Fitting a Nanobody to a Charged and Hydrophobic Cupin Surface

A surface that mixes charged and greasy groups poses a chemical problem: a binder must cover the nonpolar patches without stripping water from charges it cannot satisfy. The site on this target, a quercetin dioxygenase-like cupin family protein from Roseobacteraceae, was of that kind, with arginines and acidic residues lying among prolines and hydrophobic side chains. All structures and binding effects described here came from a model and should not be taken as experimental results.

Target sequence: MTGAVVHIREADTRLDAWDDPARGRVNFRTLVDAEHGPSASIVQGIVEMRAGQVERRHHHDRPETGYVIEGEGFLLAGPDRVAIGAGDAVFVPAGLIHGWSAPDGPMRVLFTFAADRLSDVPYHWENA

Starting nanobody: EVQLVESGGGLVQAGGSLRLSCVASGIIDEYSILAWYRQPPGNERDWVATIGRKVQNYADSVKGRFTVSRDNAKNTLYLQMNSLEPEDTATYYCWDDFLNIWGQGTLVTVSS

The predicted pose of the binder on its target:
Amino acid sequence: MTGAVVHIREADTRLDAWDDPARGRVNFRTLVDAEHGPSASIVQGIVEMRAGQVERRHHHDRPETGYVIEGEGFLLAGPDRVAIGAGDAVFVPAGLIHGWSAPDGPMRVLFTFAADRLSDVPYHWENA
Amino acid sequence: EVQLVESGGGLVQAGGSLRLSCVASGIIDEYSILAWYRQPPGNERDWVATIGRKVQNYADSVKGRFTVSRDNAKNTLYLQMNSLEPEDTATYYCWDDFLNIWGQGTLVTVSS
Repeated sequence: MTGAVVHIREADTRLDAWDDPARGRVNFRTLVDAEHGPSASIVQGIVEMRAGQVERRHHHDRPETGYVIEGEGFLLAGPDRVAIGAGDAVFVPAGLIHGWSAPDGPMRVLFTFAADRLSDVPYHWENA
Repeated sequence: EVQLVESGGGLVQAGGSLRLSCVASGIIDEYSILAWYRQPPGNERDWVATIGRKVQNYADSVKGRFTVSRDNAKNTLYLQMNSLEPEDTATYYCWDDFLNIWGQGTLVTVSS
């Protein structure tokens, strides 16, 4: 499959969800990874949050980027809250405890990881 | 250190009402998302309601019966529970997303 372009329409991807006290309440879509298509080294997805939703604080063993596609909310960065909105990009270093919060939502964020599969990215939740 | 303390639980007959309170021992940030969860006996903790600065959201099972509100001046979160059903029996917990802290819980028992 190397050498061929992969074209993914967001509408054709599966909407997944977390809805529990340990992880929070968010919806997400995996657009590009080796589990959902022929790709390598890059995971790309979209997290979708309605007003009042949160992805609880956690960290990864690798960096993450985010780009706010639409809406506004906050990146919870360790003890701080960083306001983010449409057009903003963020870089989260490996090991940095972070979360996502949409108190007045909605907010949609494109996320990326350096990994083959989203399932290969460990989530280490704070205060599980 | 900030603590959250729930109160107002008790025994009530089906069709009755209760109002729960969650009082913080310190300042609750105005941008915090505050939430109620409940844990039915022998089950996992389930989401009930969430309130941000302007918007409230409810689990389908409680819509129209429960109302969440907050009083930032008193650092207090409320849950008004009307038309209670036996299935609402649970320990109710409050949660603050920014502080990432839970209360100790208050037991609500709804009898037939």

Residues are numbered sequentially along each chain, not by an antibody scheme. Target residues are always labelled as such, and all others belong to the nanobody. Each variant was compared with the parent sequence, meaning the best design up to that point.

The first mutation was Asp29→Tyr in CDR1, where the aspartate formed a salt bridge with target Arg81. The predicted effect was a tighter hold on the target. Tyr29 packed against the same arginine, and Phe98 and Asn100 picked up contacts with target Leu76 and Arg57, respectively, although two backbone hydrogen bonds to that Arg57 disappeared. An aromatic ring can lie along an arginine, which may have been worth more than an exposed ion pair. This variant became the parent sequence.

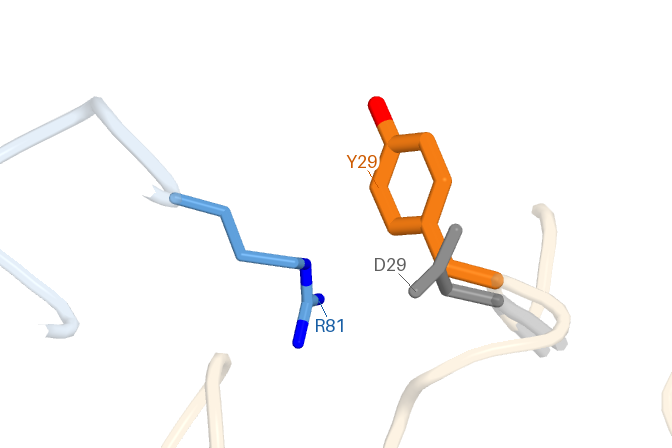
Asp29→Tyr beside target Arg81, with the old side chain gray, the new one orange and target residues blue. Each close-up shows one of several predicted models, with close polar atoms joined by dashes; only those that persist from model to model count as bonds in the text.

Gly52→Ala, Arg53→Asn and Asp97→Ser were tried together. In CDR2, Gly52 grazed target Pro103 and Asp104, while Arg53 held that aspartate by a salt bridge and a backbone hydrogen bond. In CDR3, Asp97 touched target Leu76 and hydrogen-bonded to target Ser101. In this binder, the combination sharply reduced predicted binding. No reliable pose emerged, and the blame could not be divided among the three mutations.

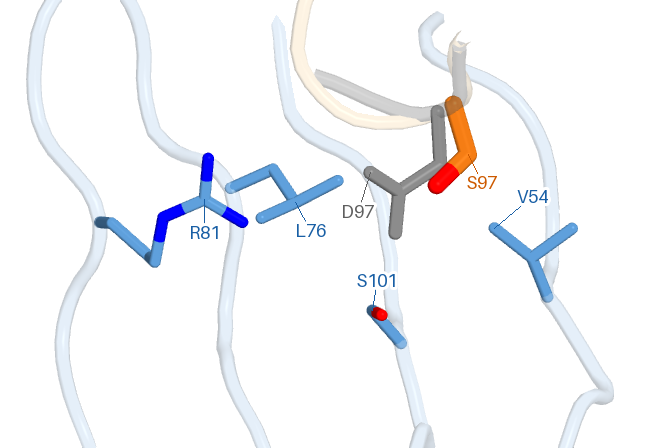
Asp97→Ser, overlaid on the parent's pose, with target Val54, Leu76, Arg81 and Ser101.

Another variant combined Ile33→Arg, Arg53→Lys and Asn100→Asp. Ile33 in CDR1 rested on target Gly52 and Pro103, Arg53 paired with target Asp104, and Asn100 in CDR3 hydrogen-bonded to target Arg56, Glu126 and Asn127. The set was computed to be strongly unfavorable for binding. The model could not place the nanobody with confidence. A charge at the nonpolar contact of position 33 was one plausible cause, and an acid beside target Glu126 another.

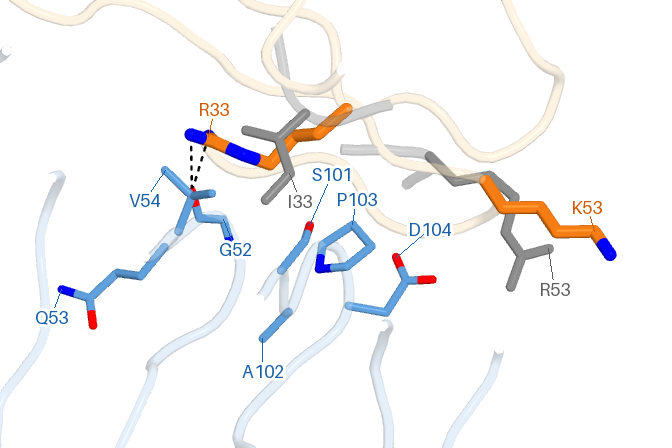
Ile33→Arg and Arg53→Lys near target Gly52, Val54, Pro103 and Asp104.

Tyr31→Phe, Thr50→Arg and Arg53→Tyr replaced residues that touched target Phe74, Gly52 and Asp104, respectively. Per the model, these mutations probably lowered affinity. The pose shifted: Phe31 reached target Phe74, Leu76, Arg81 and Ser101, and Tyr53 lay on target Phe74 and Pro103, but Arg50 found no stable partner. Framework residues Tyr37 and Trp47 left target Pro21 and Arg25, and Val55 left target Ala51. The gains on one side apparently did not pay for the losses on the other.

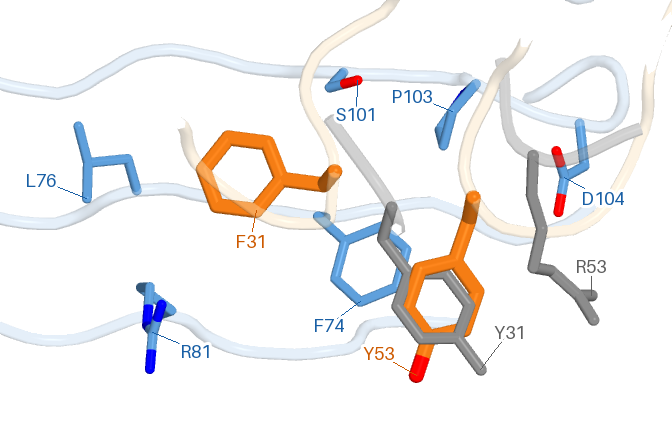
Tyr31→Phe and Arg53→Tyr with target Phe74, Leu76, Arg81, Pro103 and Asp104.

Ile33→Leu moved a single methyl branch in the side chain that sat on target Gly52 and Pro103. Once it was in the sequence, expected affinity was lower. Leucine kept both contacts and the two backbone hydrogen bonds to target Arg57 returned, but Phe98 lost target Pro79 and Asn100 lost its bond to the backbone of target Glu126. The cost may therefore have arisen in CDR3.

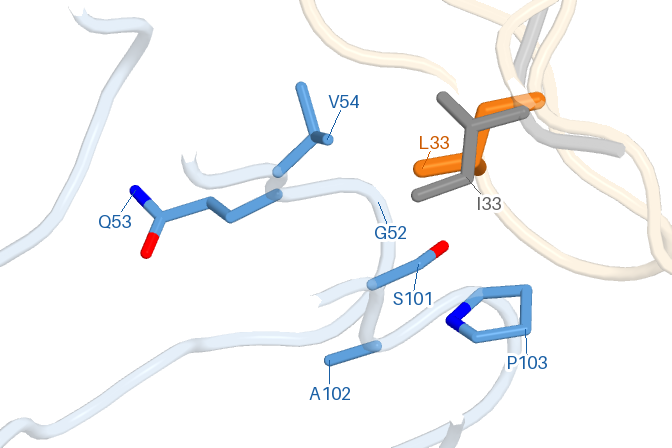
Ile33→Leu among target Gly52, Val54 and Pro103.

Tyr31→Asp put a small acid in place of the CDR1 ring that leaned on target Phe74. The bottom line was poorer predicted binding. Asp31 still touched that phenylalanine, reached target Pro103 and formed a salt bridge with target Arg81, while CDR3 showed the same gains and losses as with Ile33→Leu. In this setting, the new ion pair seemed insufficient compensation.

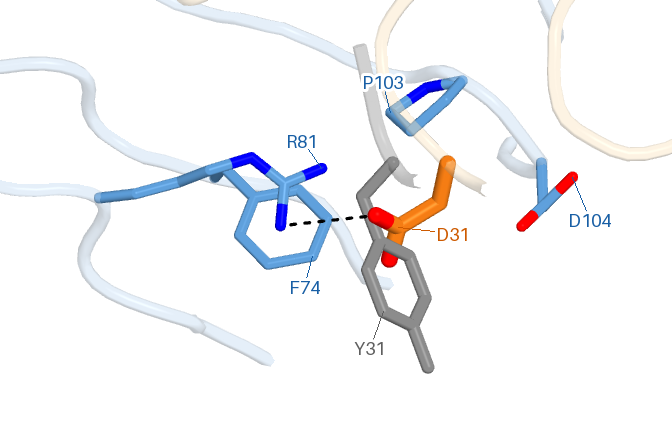
Tyr31→Asp with target Phe74, Arg81 and Pro103.

Tyr29→Phe, Gly52→Ser and Val55→Arg came next. Tyr29 lay against target Arg81, Gly52 skirted target Pro103 and Asp104, and Val55 in CDR2 covered target Ala51. The modelled hold on the target became far looser. No dependable complex was obtained. Crowding at position 52 or a long, charged side chain on the small alanine patch could have been responsible.

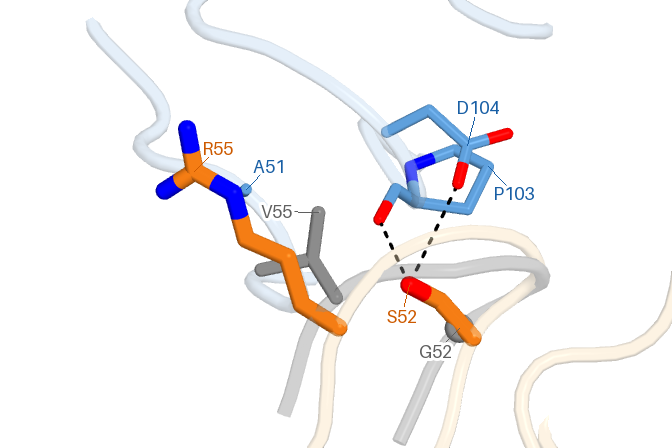
Val55→Arg and Gly52→Ser near target Ala51, Pro103 and Asp104.

Ile33→Val, Thr50→Leu and Phe98→Trp changed the size of three packing residues. Ile33 and Thr50 both met target Gly52, and Phe98 in CDR3 lay against target Leu76, Pro79, Asp80 and Arg81. In this binder, the three greatly reduced computed binding. The pose was too uncertain to interpret, though the result suggested that hydrophobic character could not substitute for shape.

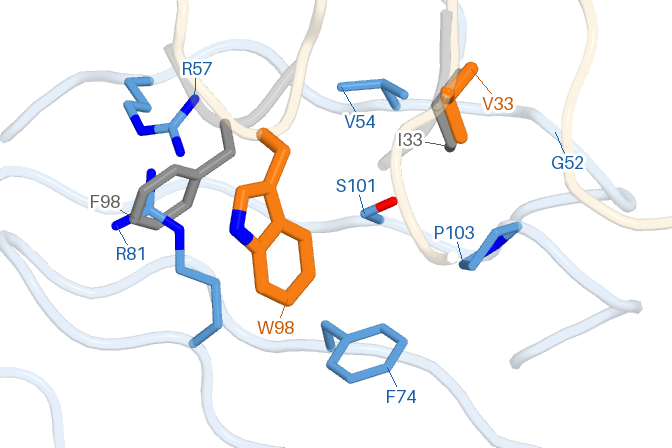
Phe98→Trp and Ile33→Val with target Gly52, Val54, Arg57, Arg81 and Pro103.

Ile33→Tyr enlarged the residue on target Gly52 and Pro103, while Asp97→Gly removed the side chain that met target Leu76 and Ser101. The pair was predicted to be highly unfavorable for binding. No convincing pose was found. The ring may have been too bulky, or the glycine may have cost a hydrogen bond and loosened CDR3.

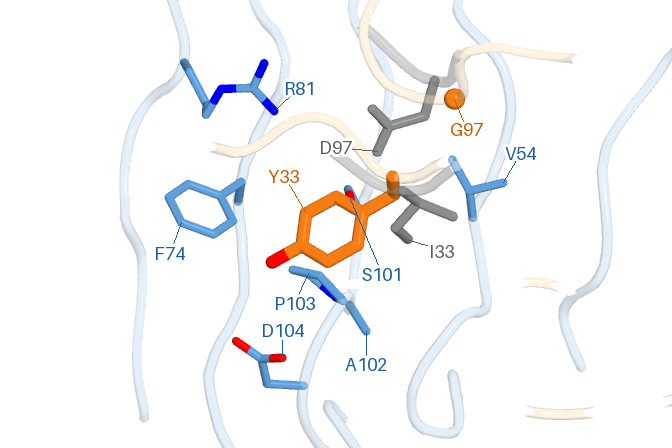
Ile33→Tyr and Asp97→Gly, overlaid on the parent's pose, near target Val54, Ser101 and Pro103.

Tyr31→Asp and Ile33→Leu were then combined with Leu99→Tyr. Tyr31 touched target Phe74, Ile33 touched target Gly52 and Pro103, and Leu99 in CDR3 only brushed target Asn127. Per the model, the trio probably raised affinity by a large margin. Asp31 made both a salt bridge and a backbone hydrogen bond to target Arg81, and Leu33 added target Val54 to its contacts. Val55 and Phe98 gained backbone hydrogen bonds to target Asp104 and Arg57, respectively, while Tyr99 merely grazed target Glu126.

Two of these mutations had each been predicted to weaken binding alone, so their value depended on context. They may have complemented each other, or Tyr99 may have acted indirectly, but no variant separated these possibilities. All three were carried into the new parent sequence.

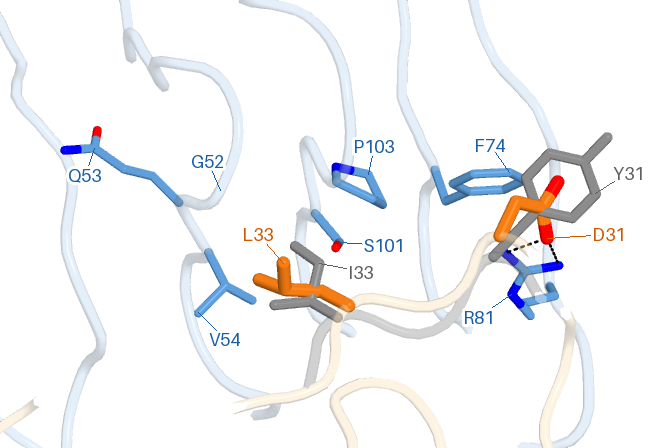
Ile33→Leu and Tyr31→Asp with target Gly52, Val54, Phe74, Arg81 and Pro103.

Arg53→Leu and Gln56→Ala both lay in CDR2. By now Arg53 held target Asp104 only through a backbone hydrogen bond, and Gln56 had no lasting contact. With both in the sequence, expected affinity was higher. Leu53 kept the hydrogen bond and Ala56 remained unengaged, so the contacts did not explain the gain. This variant became the parent sequence.

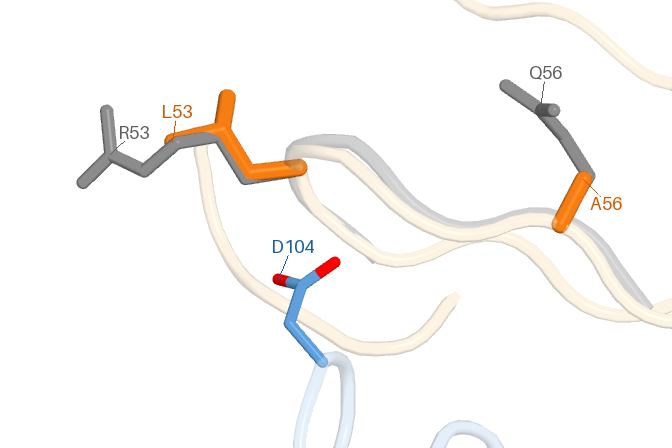
Arg53→Leu and Gln56→Ala with target Asp104.

Gly52→Ile, Val55→Lys and Trp95→Met were made together. Gly52 lay at the edge of target Pro103 and Asp104, Val55 touched target Ala51 and Asp104, and Trp95 in CDR3 covered target Val54 and Arg56. The bottom line was much poorer predicted binding. The model settled on no trustworthy pose. Bulk at position 52, charge at 55 and the loss of a broad ring were all possible causes.

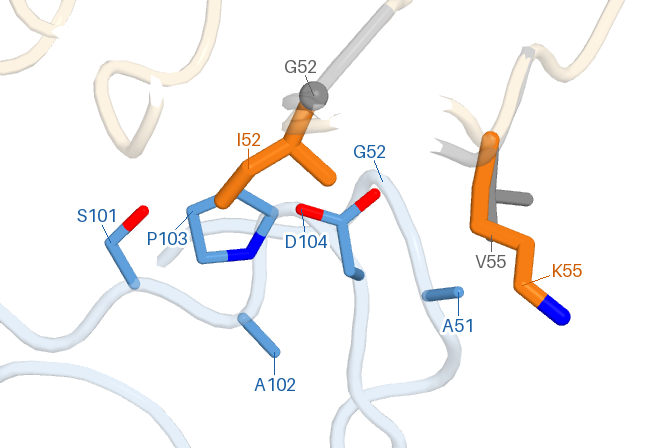
Val55→Lys and Gly52→Ile, overlaid on the parent's pose, near target Ala51, Pro103 and Asp104.

Another variant carried Ser32→Asn, Lys54→Ser and Val55→Ile. Ser32 in CDR1 lightly touched target Arg81 and Pro103, Lys54 and Val55 made backbone hydrogen bonds to target Asp104, and Val55 also covered target Ala51. The computed hold on the target was much looser. All three positions kept their contacts, but Asp97 and Phe98 lost target Leu76 and Asn100 lost its hydrogen bond to target Glu126. New contacts with target Arg57 and Ala128 apparently did not offset this disturbance of CDR3.

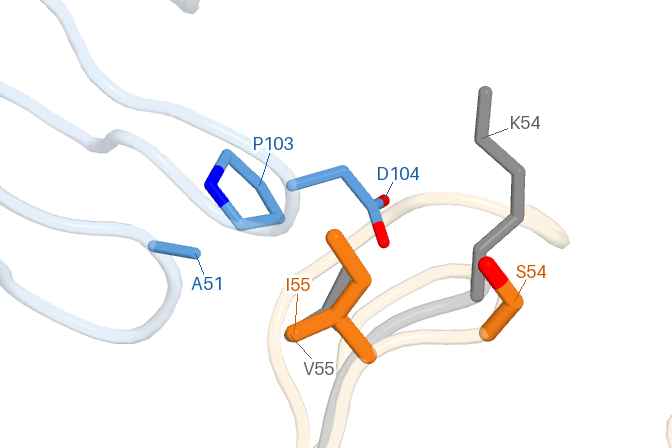
Val55→Ile and Lys54→Ser beside target Ala51, Pro103 and Asp104.

Tyr29→Asp and Leu33→Ile restored two starting residues, replacing the ring on target Arg81 and the leucine on target Gly52, Val54 and Pro103. In this binder, the pair markedly reduced predicted binding. Asp29 regained its salt bridge and Ile33 added target Ser101, but Asp97 lost target Leu76 and Phe98 lost target Pro79 and Asp80. This agreed with the earlier preference for Tyr29, although either mutation could have contributed.

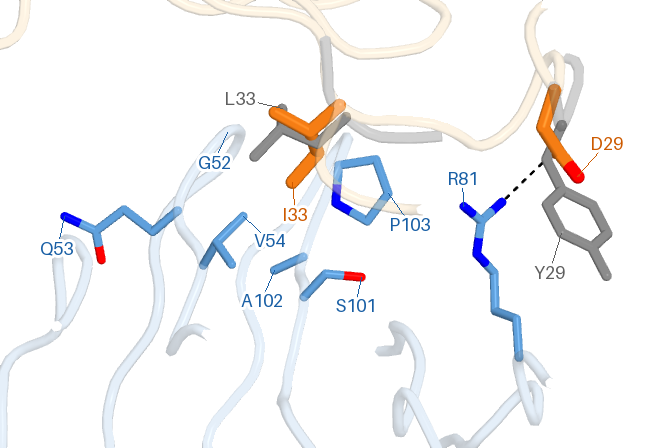
Leu33→Ile and Tyr29→Asp with target Gly52, Val54, Arg81, Ser101 and Pro103.

Leu33→Ile was also tried with Trp95→Asp and Phe98→Tyr. Leu33 and Trp95 shared target Val54, Trp95 also covered target Arg56, and Phe98 spanned target Leu76 and Pro79 to Arg81. The set was modelled as unfavorable for binding. Asp95 formed a salt bridge with target Arg56 and Tyr98 hydrogen-bonded to the backbone of target Pro79, but target Val54 and Leu76 dropped out of these residues' contacts. Polar bonds seemed a poor exchange for that nonpolar packing.

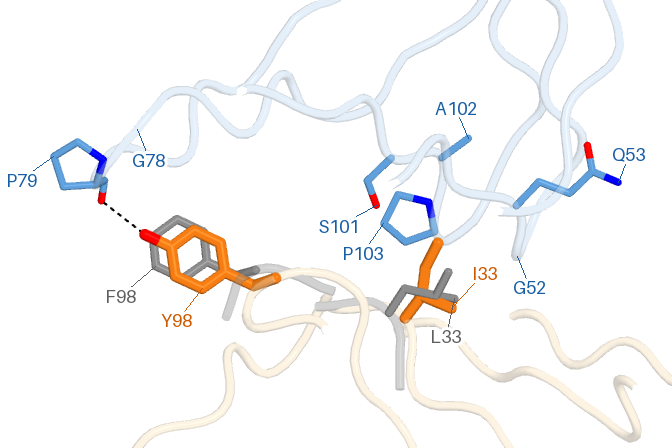
Phe98→Tyr and Leu33→Ile with target Gly52, Gln53, Pro79 and Pro103.

Tyr29→Asp, Leu33→Gln and Thr50→Leu altered the ring on target Arg81 and two residues resting on target Gly52. Per the model, they probably lowered affinity severely. No credible pose remained. A polar amide at position 33 may have suited its surroundings badly, though the other two mutations had also appeared in variants that fared poorly.

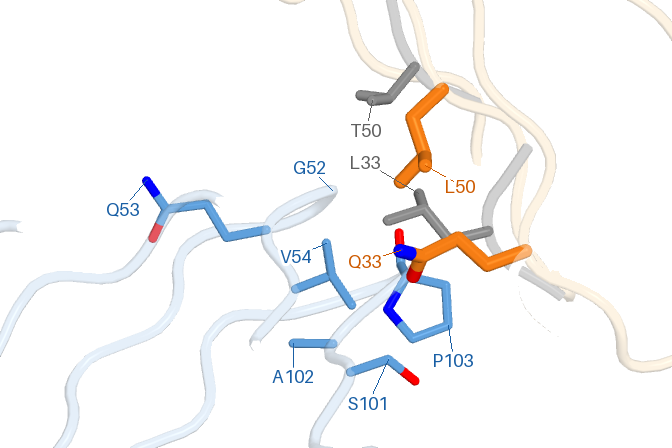
Leu33→Gln and Thr50→Leu near target Gly52, Val54 and Pro103.

Gly52→Phe placed a ring where the glycine had made glancing contact with target Pro103 and Asp104. Once it was in the sequence, expected affinity was far lower. The nanobody could not be positioned reliably. This single mutation, together with the variants carrying Ala, Ser or Ile here, suggested that the position lacked room for a side chain or needed glycine's backbone flexibility.

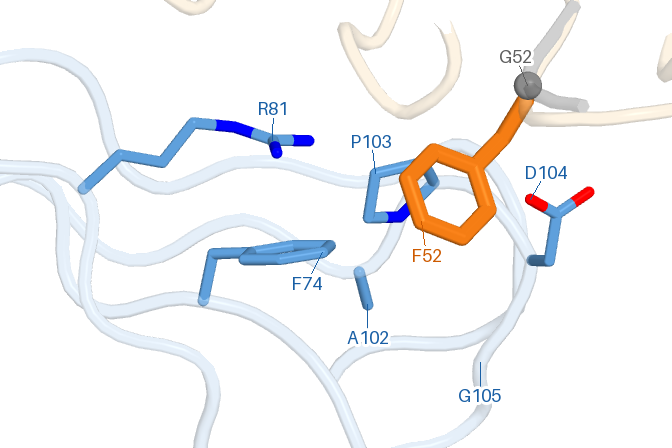
Gly52→Phe, overlaid on the parent's pose, near target Phe74, Ala102, Pro103 and Asp104.

The best design overall carried Asp29→Tyr, Tyr31→Asp, Ile33→Leu, Arg53→Leu, Gln56→Ala and Leu99→Tyr. It had a confidently modelled interface and was predicted to bind far better than the starting nanobody.

Final nanobody: EVQLVESGGGLVQAGGSLRLSCVASGIIYEDSLLAWYRQPPGNERDWVATIGLKVANYADSVKGRFTVSRDNAKNTLYLQMNSLEPEDTATYYCWDDFYNIWGQGTLVTVSS

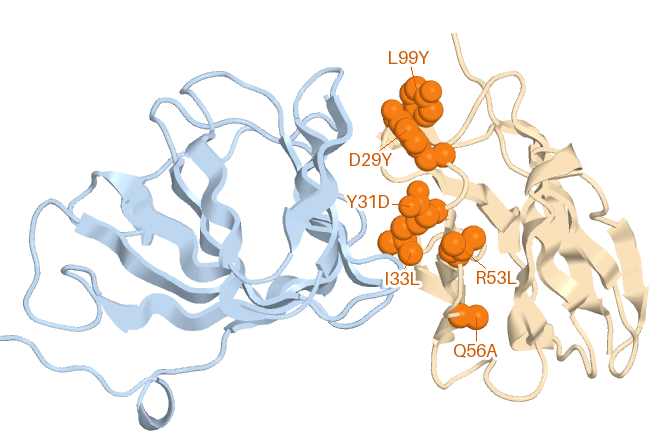
The final complex, with the target pale blue, the nanobody pale orange and the side chains that differ from the start as orange spheres.

Taken together, the predictions favored meeting target Arg81 with a tyrosine at 29 and an aspartate at 31, the latter only in company with Leu33 and Tyr99. Target Gly52, Val54 and Pro103 suited a medium aliphatic residue at 33. Target Asp104 was held by backbone hydrogen bonds from positions 53 to 55 and needed no salt bridge. In CDR3, the favored design kept aromatic Trp95 on target Val54 and Arg56, Phe98 on target Leu76 and Pro79, and polar Asp97 and Asn100 bonded to target Ser101 and Glu126, respectively. Framework Tyr37 and Trp47 covered target Pro21 and Arg25.

The predictions argued against replacing the nanobody's Gly52 and, less directly because these came in combinations, against polar or bulky residues at 33, larger ones at 50 and positive charges at 55. They also disfavored gaining a salt bridge at the expense of existing packing.